Mutating a nanobody against a Nitrosomonas integrase domain

The target was an integrase DNA-binding domain-containing protein from Nitrosomonas, possibly just one domain of it.

Target sequence: MLTDITVRQAKAKIQPYKISDSSGLYLLVKTTGKYWRMDYRFVGKRKTLTIGVYPAASLINARKKRDQARELLLKDIDPSLFTPP

Starting nanobody (VHH), numbered sequentially along the chain: QVQLQESGGGLVQAGGSLRLSCAASGSTDSIRLTGWYRQAPGKQRELLASIIFNGKTRYADSVKDRFTISRDNAKNTVYLQINSLKPEDTAVYYCNSLAYDADYLYAEYWGQGTQVTVSS

The predicted pose of the binder on its target:
């Protein structure tokens, strides 16, 4: 589980790395920034949803969007329909 | 904001057909998925059919051989053709659209519903 402190203080390393929250949500830490992603499956394929960029997208906002995406998945709707290109 | 207006309901004899219309207005470019639902008294609202922005359709097994969903982009209207109607199809039919939203992954909009009554 992530905290606001962990997200804020996460520092880039030589290689990009992930810090997991829950239910497929994680923070991807790169030299270019910190990015919210969600891994999920749809119709047998593994997919990654782009959720947003920290700090414009906060931990709370990323979790809200993760939860909405999980609700769509329960309805057999691909949440990627609603992400920007 | 999106507004949805259903029409085309009414009283019909068993075996008959109706075409329901869902006209969308407002920020219609944001709509990604439109679905038709129905709710009979004392029952849960059920999804019947949906169509996404690229035209792909899906149907509930219970209606896939009798109902057809379609879209006219020029009119911003989604249709539900409901054929071979039975008394158990009597319900209020609702359209629902899911639209892209920057603050919340999507926004959900409902129409007011249109009554379909099938007499024997």

All structures and binding effects described here were computed, and none was measured.

The first step was L33Y, in the binder's CDR1, where the leucine rested against the target's I77. Carrying L33Y, the binder was about unchanged in predicted binding relative to its parent, the best design so far. The tyrosine lay against the same I77, and the binder's L105 picked up a contact with the target's K65. The larger ring apparently did the leucine's job and little more, so L33 stayed.

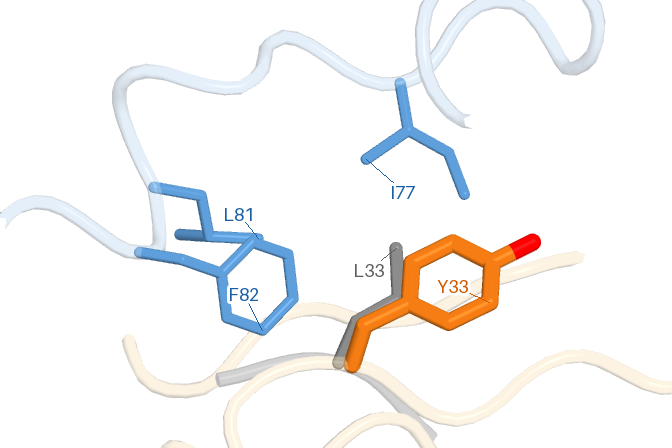
L33Y near the target's I77, L81 and F82, with the old side chain in gray, the new one in orange and target residues in blue. In every panel, a dashed line is a polar contact in that particular model; the text follows the consensus of the predictions, so the two can differ.

Next came D101S in CDR3, at an aspartate with no lasting contact with the target. The mutant's predicted binding was preserved. The serine made no steady contact either, although elsewhere the binder's L105 met the target's K65 and its E108 formed a salt bridge with the target's K75. These additions brought no clear benefit, and the mutation was not kept.

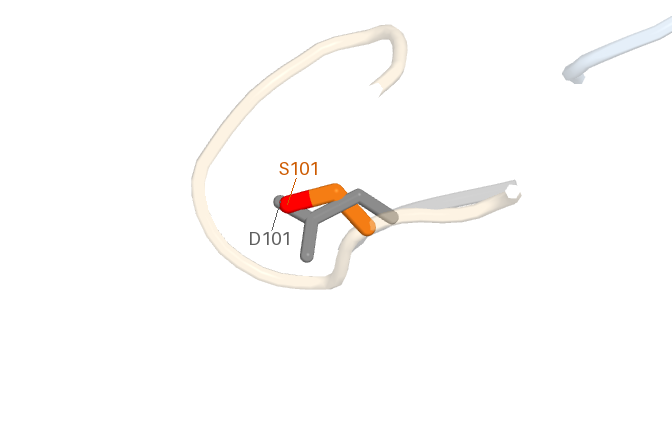
D101S, with no target residue close enough to be drawn.

D103K reversed the charge of a CDR3 residue that only grazed the target's K65. Under D103K, modelled binding was essentially unaffected. The lysine brushed the target's N61 and K65. Putting a positive charge near a lysine might have been costly, but this position was probably too loosely engaged for its charge to matter. The starting design remained the parent.

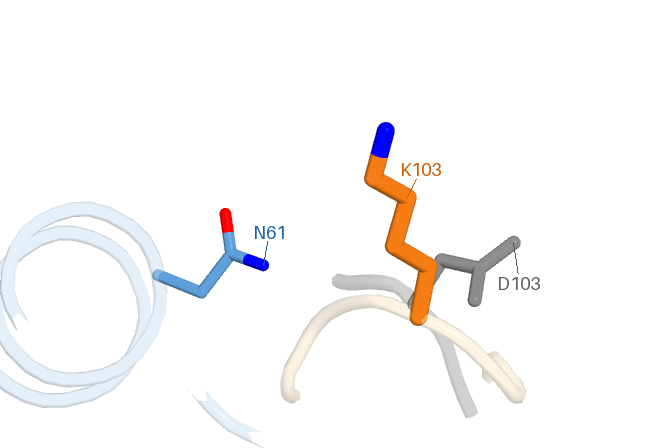
D103K beside the target's N61.

The next step paired N54Y in CDR2 with Y104T in CDR3. The binder's N54 had no steady partner, while its Y104 leaned on the target's K64. Relative to the parent, the pair strengthened the predicted association. Y54 now packed against the target's L81, and T104 only skimmed K65 and Q68. An aromatic ring covering an exposed leucine is a plausible source of the gain, but the mutations came together and neither could be credited alone. The double mutant became the parent.

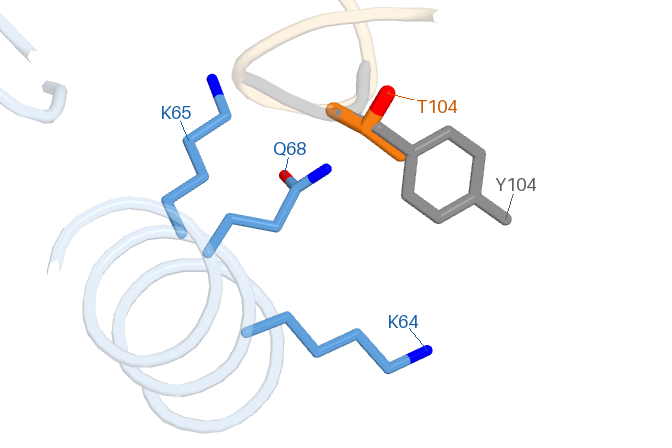
Y104T with the target's K64, K65 and Q68.

F53L and R58K followed, both in CDR2. In the parent, F53 made only glancing contact with the target's L81, while R58 held the target's D76 through a salt bridge and a hydrogen bond to its backbone. According to the structural model, the pair left binding about where it was. L53 had no steady contact, and K58 reproduced both of the arginine's interactions. One positive side chain seemed able to stand in for another here, and position 53 had little to lose. Neither mutation was carried forward.

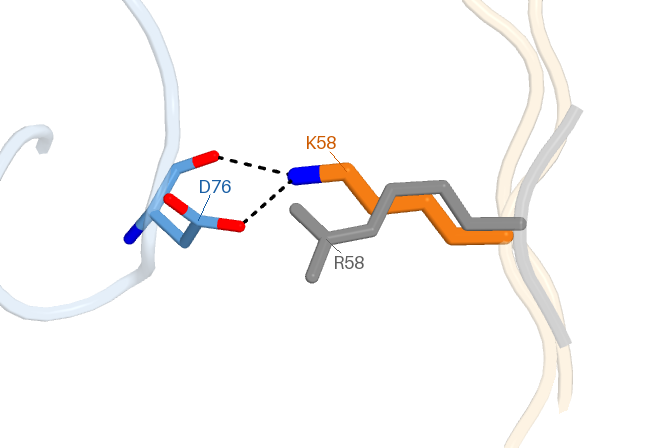
R58K next to the target's D76.

K56G removed a CDR2 side chain that had no persistent contact with the target. Carrying it, the binder was effectively unchanged in computed binding. The glycine found no partner either, though the binder's R58 now also packed against the target's D76. The lysine probably contributed little to the interface, and the parent stayed as it was.

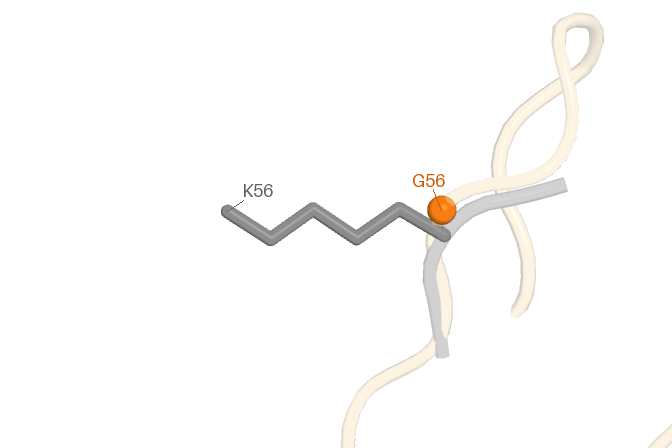
K56G, with no target residue near enough to appear.

T104S took a methyl group from the CDR3 threonine that lightly touched the target's K65 and Q68. Predicted binding was preserved in this mutant. The serine touched the same residues just as lightly, which suggested that the methyl was doing little. T104 was retained.

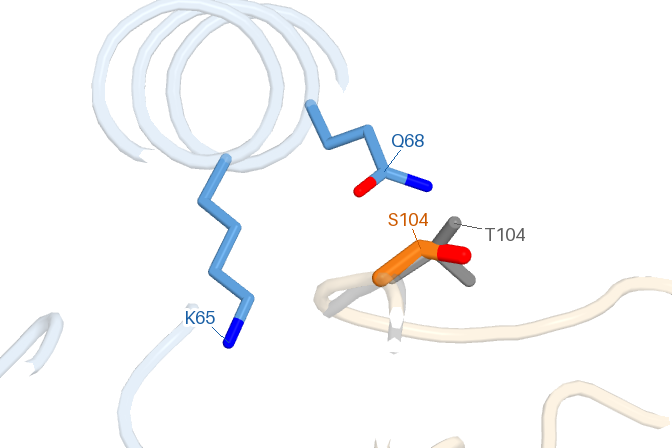
T104S with the target's K65 and Q68.

The following step combined S30D in CDR1 with L105G in CDR3. S30 was only just in reach of the target's P85. L105 sat against the target's Q68, A69 and F82, and its backbone formed a hydrogen bond with Q68. Under these mutations, predicted binding was far worse. D30 had no steady contact, and G105 kept only a faint touch on F82. The binder's Y106 also lost its backbone hydrogen bond to Q68, and its Y100 lost contact with the target's T83.

The leucine was the likelier cause, though this step did not isolate it. Glycine leaves a hydrophobic site empty and makes a loop more flexible, which could explain why neighbouring contacts gave way too. The pair was discarded.

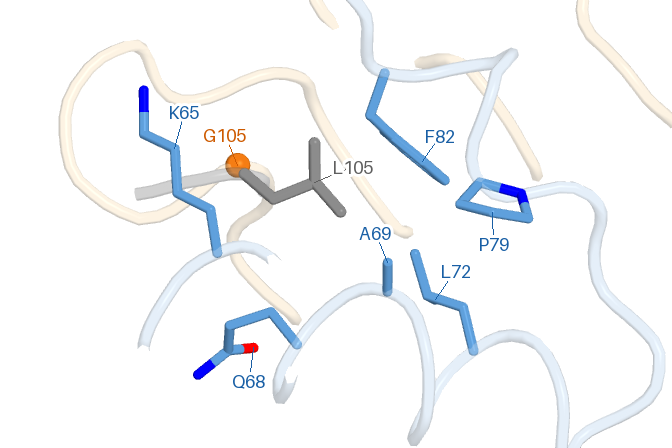
L105G among the target's K65, Q68, A69, L72, P79 and F82.

Y100R replaced a CDR3 tyrosine that lay along the end of the target chain, across F82, T83, P84 and P85. Relative to the parent, Y100R strengthened the modelled association. The arginine packed only against F82, and the binder's Y54 eased away from the target's L81. An arginine can lay its long side chain against an aromatic ring, but the contacts did not explain why a smaller footprint did better. This mutant became the new parent.

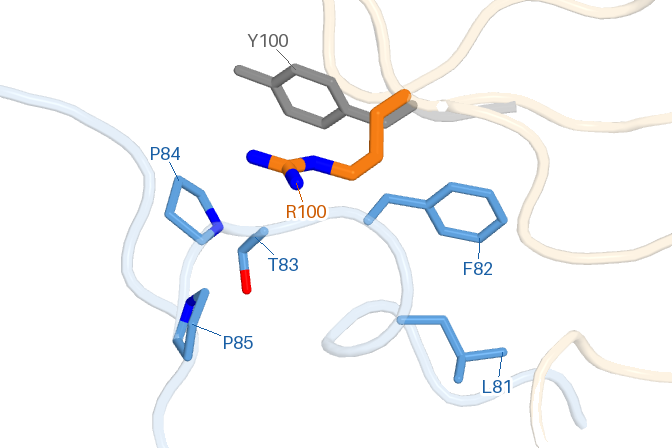
Y100R alongside the target's L81, F82, T83, P84 and P85.

Then came Y106G in CDR3. The tyrosine packed against the target's Q68, L72 and F82, and its backbone was hydrogen-bonded to Q68. According to the structural model, Y106G decreased binding. The glycine hardly reached L72 and F82 and the bond to Q68 was gone, a loss that a new backbone hydrogen bond from the binder's A102 to the target's K65 did not offset. The ring had probably both covered the hydrophobic surface and steadied the loop against the helix. Y106 stayed.

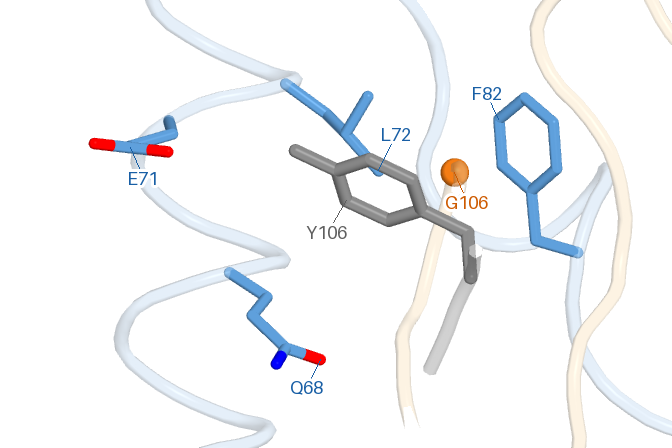
Y106G with the target's Q68, E71, L72 and F82.

L98I swapped a CDR3 leucine resting on the target's F82 for its isomer. Carrying L98I, the binder was impaired in predicted binding. The isoleucine still packed against F82, so the contacts offered no explanation. Isoleucine branches closer to the backbone and may have fitted a little differently in this parent. The leucine was kept.

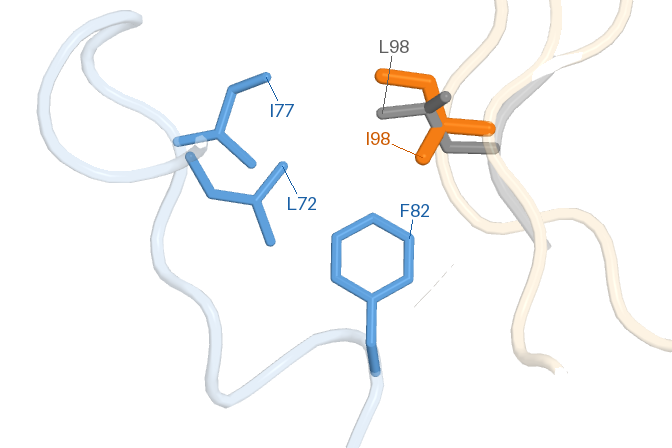
L98I near the target's L72, I77 and F82.

I52F and Y54W were made together in CDR2, where both old residues now had only marginal contact with the target's L81. The double mutant's predicted binding was enhanced. F52 and W54 both packed against L81. The binder's R58 also gained a hydrogen bond to the backbone of the target's K75, and its T104 settled against the target's K64. Larger aromatic side chains plausibly closed the gap to the leucine, although their separate shares were unknown. Both went into the new parent.

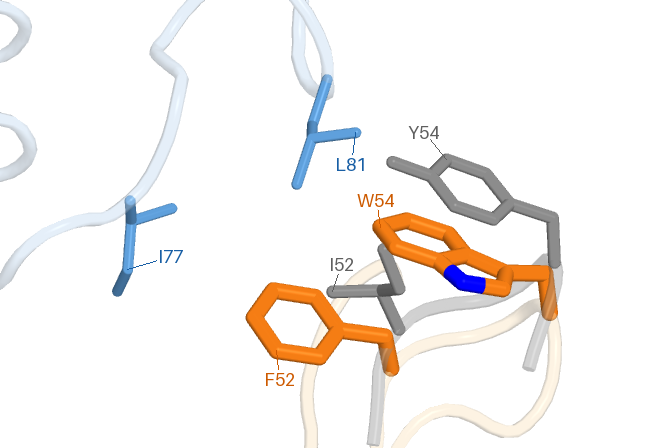
I52F and Y54W with the target's I77 and L81.

The next step combined L98I with Y106F. The binder's L98 still rested on the target's F82. Its Y106 had the same packing and backbone bond as before, and in this parent also formed a hydrogen bond with the target's E71. Under the pair, modelled binding was largely unaffected. I98 stayed on F82, while F106 kept Q68, L72, F82 and the backbone bond, giving up only the bond to E71. The binder's F52 also reached the target's I77.

The ring at 106 therefore seemed to matter more than its hydroxyl. The earlier cost of L98I did not show, perhaps because of the different parent or the accompanying mutation. Neither change was adopted.

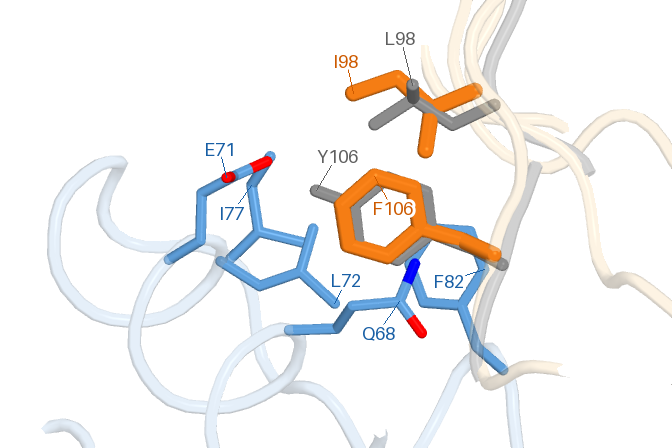
Y106F and L98I with the target's Q68, E71, L72, I77 and F82.

R58K was then paired with L105F. The binder's R58 packed against the target's D76 and bonded to the backbone of K75 and D76. Its L105 nestled among the target's K65, Q68, A69 and F82, with its backbone bonded to Q68. Relative to the parent, the pair greatly weakened the predicted association. K58 lost the hydrogen bonds and scarcely met D76. F105 kept the leucine's neighbours and added the target's L49, L72, P79 and T83, but lost the backbone bond to Q68.

The ring may have been too bulky for the site, shifting the binder even as it touched more of the target. Lysine at 58 had been tolerated earlier but failed to hold on here, so either mutation could have contributed. The parent was retained.

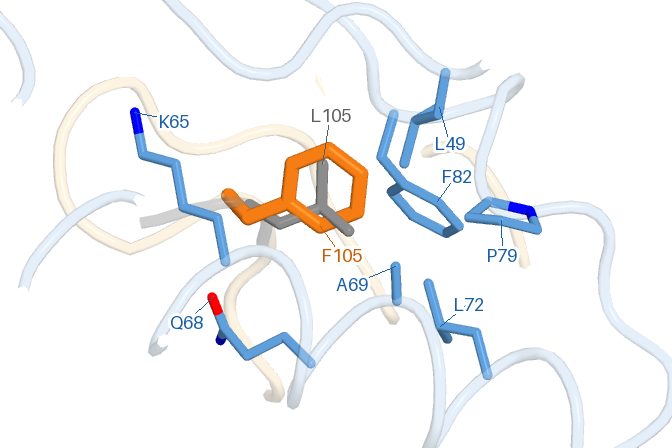
L105F among the target's L49, K65, Q68, A69, L72, P79 and F82.

Another step joined T104S to L105F, changing the binder's threonine against the target's K64 and the leucine in the site next door. According to the structural model, this decreased binding. S104 left K64 and only brushed K65 and Q68. F105 made the same broad set of contacts, this time keeping the backbone bond to Q68. Since T104S had been neutral in an earlier parent and both designs with F105 did worse, the phenylalanine was the likelier culprit, though it was never tried alone. Both mutations were dropped.

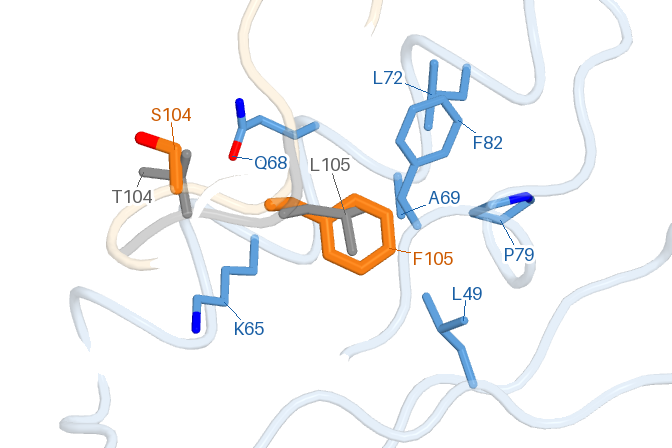
L105F and T104S with the target's L49, K65, Q68, A69, L72, P79 and F82.

L105Q put a polar side chain of similar size in place of the binder's leucine among the target's K65, Q68, A69 and F82. Carrying L105Q, the binder was impaired in computed binding. The glutamine kept K65, Q68, A69 and the backbone bond, and added hydrogen bonds to the target's T83 and the backbone of P79, but it no longer packed against F82. Those bonds probably could not repay the lost hydrophobic contact and the cost of taking an amide out of water. L105 stayed.

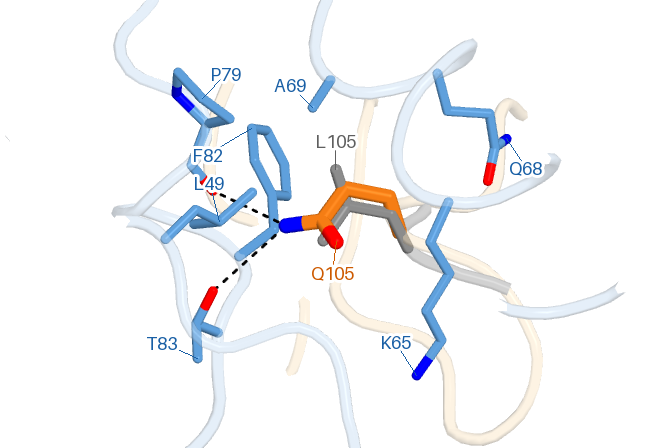
L105Q among the target's L49, K65, Q68, A69, P79, F82 and T83.

The best design overall was the parent established by I52F and Y54W. It differed from the start by I52F, N54W, Y100R and Y104T, and its predicted binding was far better, with a confidently modelled interface.

Final sequence: QVQLQESGGGLVQAGGSLRLSCAASGSTDSIRLTGWYRQAPGKQRELLASIFFWGKTRYADSVKDRFTISRDNAKNTVYLQINSLKPEDTAVYYCNSLARDADTLYAEYWGQGTQVTVSS

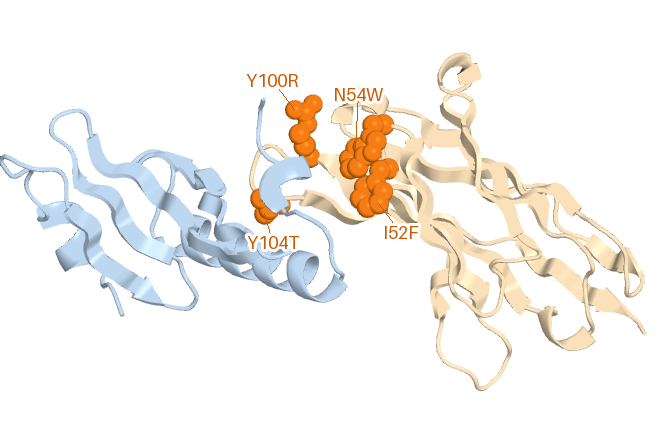
The final complex, with the target in pale blue, the binder in pale orange and the side chains that differ from the start as orange spheres.

The predictions favored a binder that covers the target's L81 and F82 and anchors CDR3 against the helix carrying Q68 and L72. Binder position 105 did best with leucine, as every design with a smaller, bulkier or more polar residue there fared worse. Position 106 needed its aromatic ring, with the hydroxyl apparently optional, and the backbone of both residues bonded to the target's Q68. Around F82, the models favored leucine as the safer choice at 98 and arginine over tyrosine at 100.

At the target's L81, the predictions favored large aromatics at binder positions 52 and 54, alongside R32, which packed against L81 and F82. A hydrophobic residue at 33 covered the target's I77, and arginine at 58 held the K75 and D76 backbone more dependably than lysine. A small residue sufficed at 104, while 53, 56, 101 and 103 tolerated the changes tried. The predictions argued against glycine at 105 or 106, and against giving up a snug hydrophobic fit at 105 for extra contacts or hydrogen bonds.